Changing a minibinder against 3-oxoadipate enol-lactonase 2

The target is the bacterial enzyme 3-oxoadipate enol-lactonase 2, with this sequence: MARTPEGTAYDLTGPLDAPHVVLIHGLGLSRHSTWGVIAPLLARHFRVLCYDLPGHGQSTPHPGPLTLTALSTQLISLMDRLDIPRAALVGFSLGGMINRRAALDHPARVTALAILNSPHERAPDLQARVAAQARDAAAGGPAATIDAALDRWFTPEFRAENPAKVDAIRQTVLATDPASYAAHRLVLAEGVTELIRPQPPLTPPALVMTCENDSGSTPAMAEAIASEIAGSQCHIHPALRHLGLIEAPQAFAGRLTQFLSRHA

The starting design is a 77-residue minibinder: MKYYTAKELKKMTAKEIFEYGEELLKENGGNVSEEKFKEILRAYYIAAPVDEFDDELLDKLEEYAEEYGLEKIKRYI

This is the structural model for those sequences.
């Protein structure tokens, strides 16, 4: 584990000469909670960079207003500090918004995109409600919503069979800096509008993936993202929910390895 | 042929699950419900070794979907 002078905590593993892959976690999570099983599997073939978003895990909070641009700048600055001129970017949920923002703003730095369980365009009234909920939730912090979120994030079978793993995720979310959590939740809710039908369009090879029963990042959303990226692959994992990559990490690692072996 | 439940599929190897899916399609002339096919795919994706996910496997799954007219299943491949 290392931390930059700017406060970004990260791990860099895998063969020194292999293509670089960056793994970007989602709201309330960390590099370890999201990628702890997947990262070693990818590191057999790739030079893997995992990092913590501001105020998550072991990274210090962002100084000032938080935007998707600020989050993509954290990523690019980390790549610059580590002398990584370009990488494939794998993003889960909010991380799938960050990797798209990075590819739009810094196309020469991105060799491929994997966009996992990430939201996309909503109907205007739903978009307004999601944004309002994000603003309202700021006062209560993650504790106010975490139990309902865990019910949506995991299948009932997984929750029954793996209470320790579910509790570990609960504790990770609760340990996130509350102000950082609130700011990131607002970016997750509102920032999606910056990523719809971009001009010019996203051009890297792309894998767009979600789980059949992800209610916030639905199959229709994944298919819409894929329709906006020429030549992209789109895959819907049967039955899983938002944290399907934690329930079935080998399935995600397998799909990612197949895609990254061709494009990273 | 035996119809395996989701619980029974969890106990099978990736090879056994794949062969079961092939046999099921052949024995029924492709007349296998979307839900049963998704159940088999889920079990296979969980059981398959990471390094065995490659273009050849994906091509085989797409060929089966085309051969048996399973257009709605392609999104899960």
């Amino acid at each position: 584990m290392a931390r930059t002078p700017e406060g970004t905590a990260y791990d860099l593993t895998g063969p020194l000469d292999a293509p670089h892959v960056v793994l970007i976690h989602g709201l309330g999570l960390s590099r370890h909670s999201t990628w702890g099983v997947i990262a070693p599997l990818l590191a057999r073939h790739f030079r893997v960079l995992c990092y913590d978003l501001p105020g998550h895990g072991q990274s210090t909070p962002h100084p000032g207003p938080l935007t998707l641009t600020a989050l993509s700048t954290q990523l690019i600055s980390l790549m610059d500090r580590l002398d990584i001129p370009r990488a494939a970017l794998v993003g889960f949920s909010l991380g799938g918004m960050i990797n798209r923002r990075a590819a739009l703003d810094h196309p020469a730095r991105v060799t491929a995109l994997a966009i996992l369980n990430s939201p996309h365009e909503r109907a205007p009234d739903l978009q307004a409600r999601v944004a309002a909920q994000a603003r309202d939730a700021a006062a209560g912090g993650p504790a106010a919503t975490i139990d309902a979120a865990l019910d949506r994030w995991f299948t009932p079978e997984f929750r029954a069979e793996n209470p320790a793993k579910v509790d570990a995720i609960r504790q990770t979310v609760l340990a996130t800096d509350p102000a950082s959590y609130a700011a990131h939740r607002l970016v997750l809710a509102e920032g999606v509008t910056e990523l719809i039908r971009p001009q010019p369009p996203l051009t890297p090879p792309a894998l767009v993936m979600t789980c059949e029963n992800d209610s916030g990042s639905t199959p229709a959303m994944a298919e819409a993202i894929a329709s906006e990226i020429a030549g992209s692959q789109c895959h819907i994992h049967p039955a899983l929910r938002h944290l399907g990559l934690i329930e079935a990490p080998q399935a995600f690692a397998g799909r990612l390895t197949q895609f990254l072996s061709r494009h990273a | 042929m035996k119809y395996y439940t989701a619980k029974e599929l969890k106990k099978m190897t990736a090879k056994e699950i794949f062969e079961y899916g092939e046999e099921l399609l052949k024995e029924n002339g492709g007349n296998v419900s979307e839900e049963k096919f998704k159940e088999i795919l889920r079990a296979y994706y969980i059981a398959a070794p990471v390094d065995e996910f490659d273009d050849e496997l994906l091509d085989k799954l797409e060929e089966y979907a085309e051969e048996y007219g399973l257009e709605k299943i392609k999104r899960y491949i």

All structures and binding effects described here come from computation, not from experiment.

Step 1 makes the change D55E in the binder's fourth helix, where D55 hydrogen-bonds to target Q258 and forms a salt bridge with target R262. Predicted binding is reduced, so the starting design remains the running best. Glutamate keeps both polar interactions, but leans on Q258 instead of R262. Binder F53 gains contact with target R255, while binder L58 loses Q258. The charge is the same, so the extra length probably fits less well.

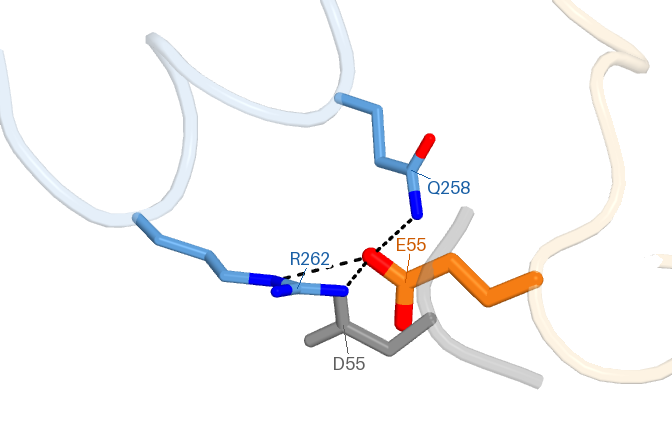
D55E beside target Q258 and R262, with the old side chain in gray, the new one in orange and target residues in blue. In every panel, a dashed line is a polar contact in that particular model; the text counts only contacts that most of the models share.

Step 2 tries R75M in the fifth helix. Binder R75 forms a salt bridge with target E223, lies against target I236 and shares a backbone hydrogen bond with it. Predicted binding is much weaker, and the change is dropped. The variant cannot be placed on the target with confidence. Methionine is long but uncharged, which suggests that the pairing with E223 helps anchor this end of the binder.

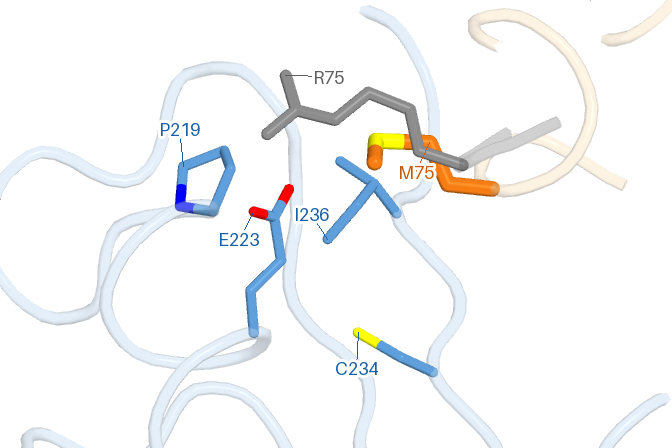
R75M with target P219, E223, C234 and I236.

Step 3 is D54N, at a binder loop position that only grazes target Q258. Predicted binding is improved, and this design becomes the running best. Asparagine still just brushes Q258, while binder K38 gains close contact with target E212. Removing a charge from the acidic stretch of the binder may ease repulsion within it, but the local contacts do not explain the gain.

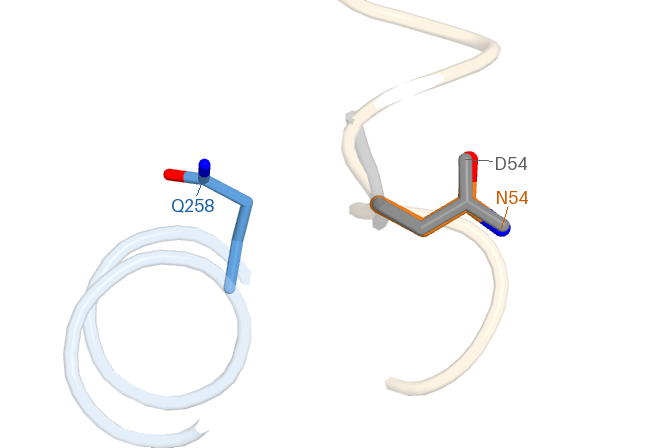
D54N near target Q258.

Step 4 brings Y45L to the third helix, where binder Y45 rests against target H235, H237 and P238. The result is far weaker predicted binding, and tyrosine stays. Leucine reaches only P238. A broad aromatic ring can probably span the histidines and the proline in a way that a smaller, branched side chain cannot.

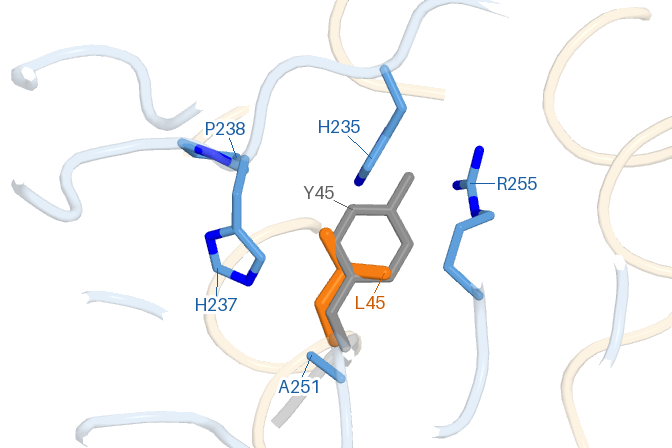
Y45L with target H235, H237, P238, A251 and R255.

Step 5 changes the next binder residue with I46L. The isoleucine makes only glancing contact with target A248. Predicted binding is essentially unchanged, and the running best keeps I46. Leucine does settle against A248, but this small hydrophobic contact seems to add little.

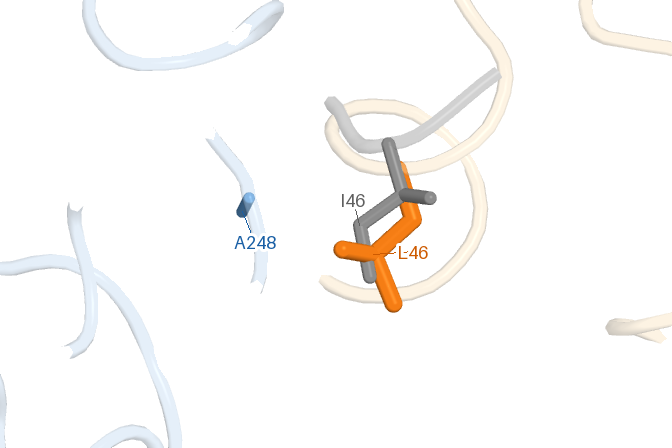
I46L beside target A248.

Step 6 combines K10I and N54D. Binder K10, in the first helix, forms a salt bridge with target E161, and binder N54 skims target Q258. Predicted binding is sharply reduced, and neither change is kept. Isoleucine finds no lasting partner on the target, and aspartate skims Q258 as before. Losing the salt bridge is a plausible cost, but N54D also undoes the gain of step 3, so the drop cannot be assigned to K10I alone.

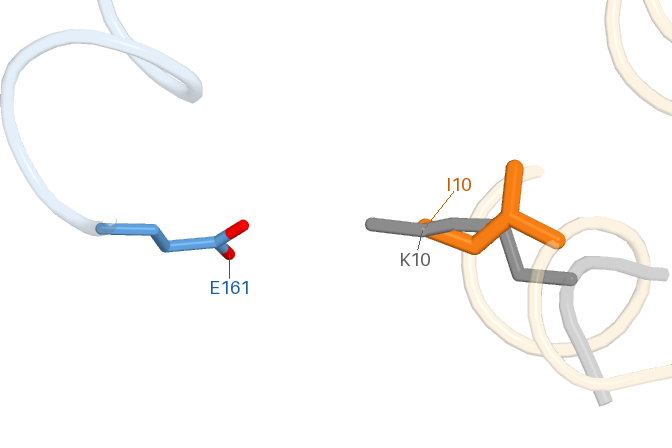
K10I near target E161.

Step 7 makes V50A in the binder loop after the third helix, where valine touches target L41, Q250, A253 and G254. Predicted binding is stronger, and A50 joins N54 in the running best. Alanine gives up L41 and G254, stays against Q250 and A253, and gains a backbone hydrogen bond to Q250. Binder K38 loses its close contact with target E212. The smaller side chain probably lets the loop sit near enough to form the new bond.

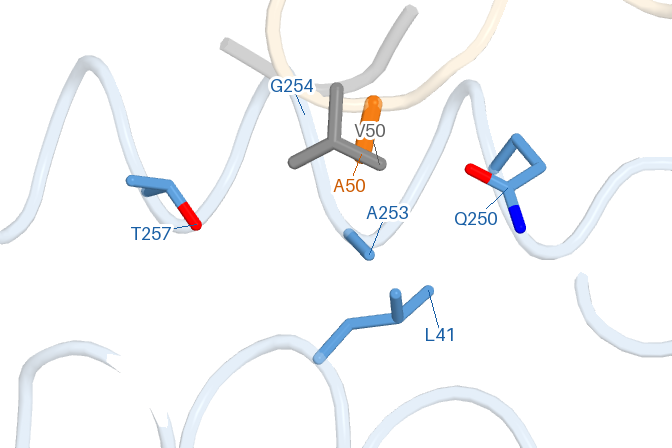
V50A with target L41, Q250, A253, G254 and T257.

Step 8 pairs R42A with E52D. Binder R42, in the third helix, lies over target P238 and A239, while binder loop residue E52 has no consistent contact with the target. Predicted binding improves, and both changes are carried forward. A42 touches only P238, D52 still has no steady partner, and binder K38 regains its close contact with target E212. Removing a bulky arginine that made no salt bridge may help this helix settle, though the two changes cannot be credited separately.

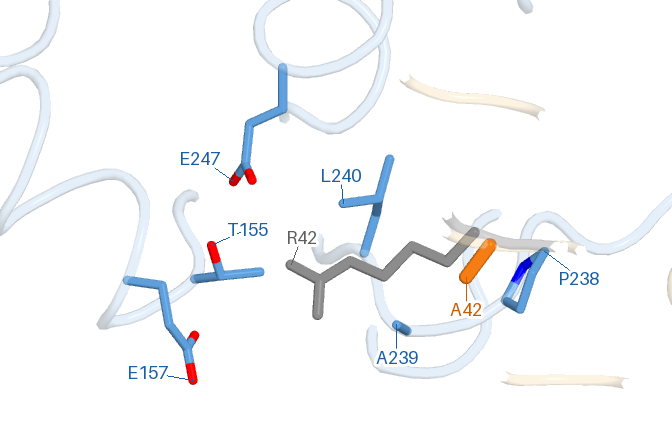
R42A with target T155, E157, P238, A239, L240 and E247.

Step 9 tests Y45K and Y76W together. In the running best, binder Y45 covers target H235, H237 and P238 and hydrogen-bonds to target R255. Binder Y76 hydrogen-bonds to target E212 and nestles against it, I236 and P238. Predicted binding is greatly reduced, and both tyrosines stay. No reliable bound arrangement emerges. Lysine removes a ring and could bring positive charge near R255, while tryptophan adds bulk and lacks the hydroxyl. Either could be responsible, although step 4 already suggests that position 45 needs its ring.

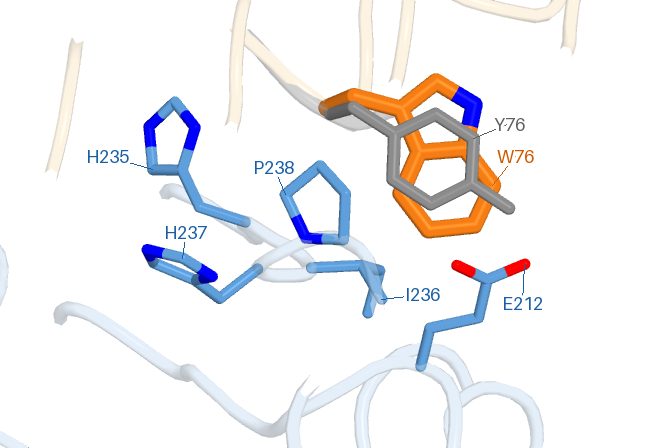
Y76W with target E212, H235, I236, H237 and P238.

Step 10 applies A50V and D55E. Binder A50 touches target Q250 and A253 and has the backbone hydrogen bond to Q250, while binder D55 engages target Q258 and R262. Predicted binding is weaker, so the running best stands. Valine recovers L41 and G254 but forfeits the backbone bond. Glutamate holds the R262 salt bridge without the hydrogen bond to Q258, and binder F53 loses target R255. Steps 1 and 7 favored the shorter residue at each position, so both changes probably contribute.

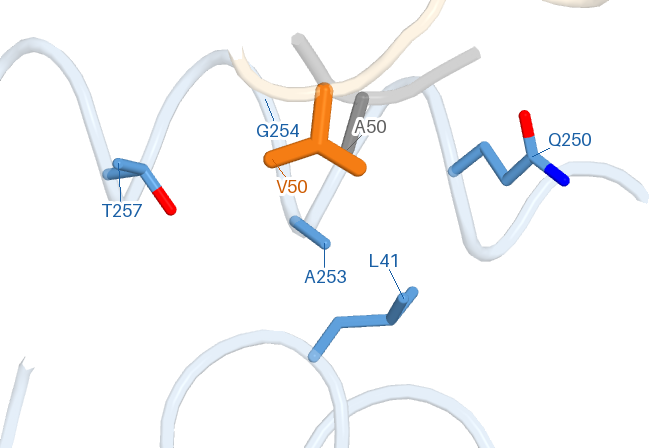
A50V with target L41, Q250, A253, G254 and T257.

Step 11 tries A50L alone, replacing the alanine that sits against target Q250 and A253. This gives much weaker predicted binding and is set aside. Leucine touches target L41, A253 and G254 but loses Q250 altogether, and binder F53 comes away from target A251. As with valine, added hydrophobic bulk appears to hold the loop away from its backbone hydrogen bond.

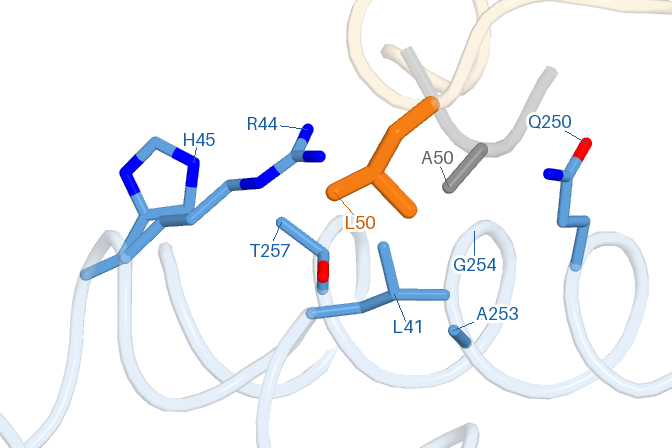
A50L with target L41, R44, H45, Q250, A253, G254 and T257.

Step 12 is A48K, in the same binder loop, where alanine scarcely meets target Q250. Predicted binding is strongly reduced, and A48 is retained. Lysine makes no stable contact with the target. Elsewhere, binder F53 loses target A251, binder L58 loses target Q258, and binder I77 loses its backbone hydrogen bond to target H235. Such scattered losses suggest that the long, charged side chain disturbs the loop or the way the whole binder sits.

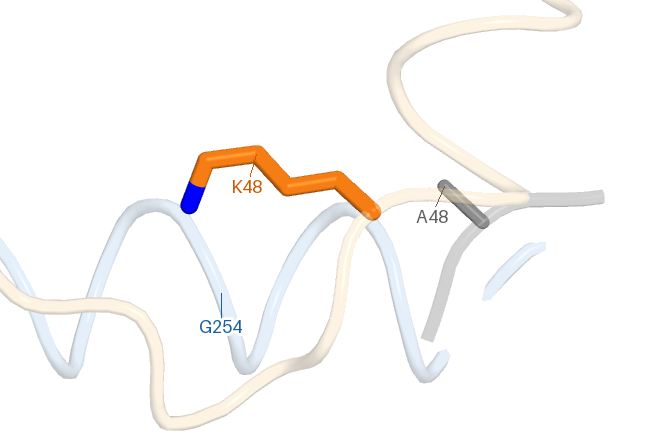
A48K near target G254.

Step 13 changes two binder lysines with K10D and K38F. K10 forms a salt bridge with target E161. K38, in the third helix, forms one with target E212 and also lies along E212 and P238. Predicted binding is far weaker, and the pair is discarded. The variant has no dependable placement on the target. Aspartate would be expected to repel E161, and phenylalanine cannot balance the charge of E212, but their separate costs are unknown.

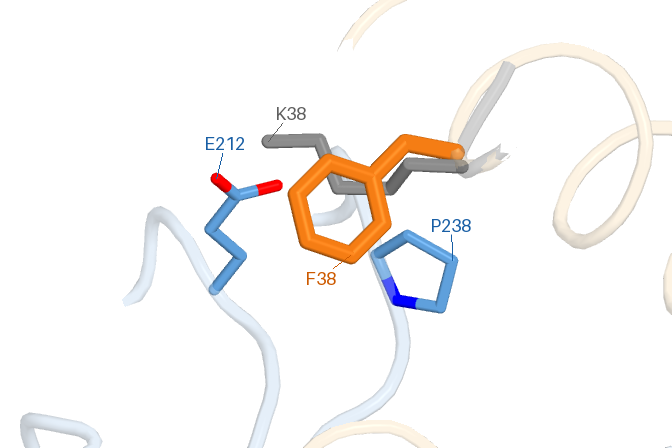
K38F with target E212 and P238, the variant overlaid on the earlier design's pose.

Step 14 makes L58A in the fourth helix, where the binder's leucine leans on target Q258. Predicted binding is about the same, and the running best keeps L58. Alanine no longer holds a contact with the target. Binder Y45 also loses target H235, binder R75 no longer rests on target I236, and binder I77 loses its backbone bond to H235. The contacts do not explain why these losses cost so little.

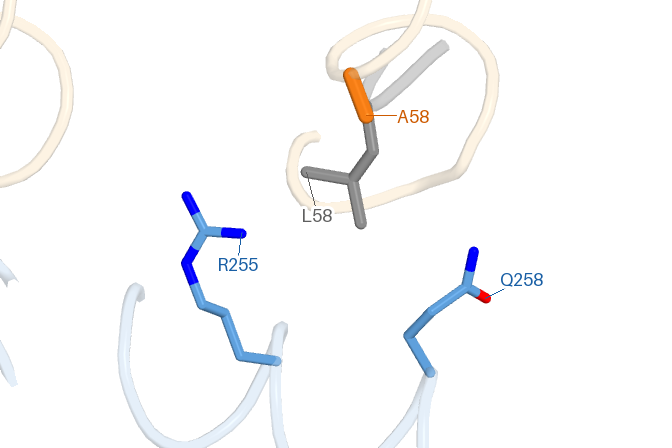
L58A with target R255 and Q258.

Step 15 puts A50D in the binder loop, where alanine touches target Q250 and A253 and bonds to Q250 through the backbone. Predicted binding is reduced by a wide margin, and alanine stays. Aspartate gains a salt bridge with target R44 and still touches A253, but Q250 is lost. The salt bridge apparently cannot pay for placing a larger, charged group in this tight spot. Like valine and leucine, aspartate lacks the backbone bond seen with alanine.

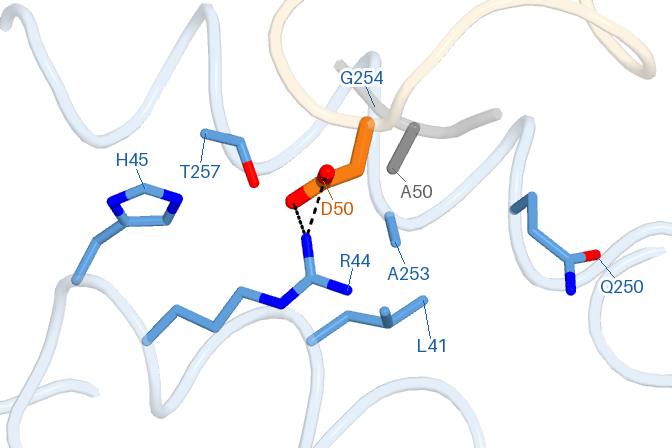
A50D with target L41, R44, H45, Q250, A253, G254 and T257.

The best design overall comes from step 8 and carries R42A, V50A, E52D and D54N. Its predicted binding is much stronger than that of the starting design, and its interface is modelled with confidence.

Its sequence is: MKYYTAKELKKMTAKEIFEYGEELLKENGGNVSEEKFKEILAAYYIAAPADDFNDELLDKLEEYAEEYGLEKIKRYI

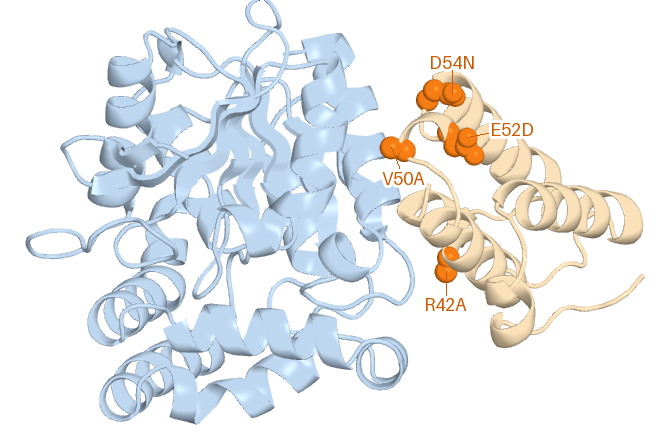
The final complex, with the target in pale blue, the binder in pale orange and side chains that differ from the start as orange spheres.

Against this target, the predictions favor an aromatic ring at binder position 45, where tyrosine spans target H235, H237 and P238 and reaches R255. Binder Y76 and F53 add aromatic contact, the first around target E212, I236 and P238 and the second at target A251, G254 and R255. The backbone of binder R75 and I77 bonds to target I236 and H235. Complementary charges surround these contacts: binder R75 with target E223, binder D55 with target R262, and binder K38 and K10 with target E212 and E161. The evidence is most direct for R75, and for aspartate over glutamate at 55, since the lysines are changed only alongside other residues.

In the binder loop, the predictions favor alanine at 48 and 50, with the backbone at 50 bonding to target Q250, and neutral asparagine at 54. A42 and D52 are favored as a pair, while positions 46 and 58 tolerate the changes tried. The things to avoid are bulk or charge at the two loop alanines, loss of the ring at 45, and removal of the charges that pair with the target.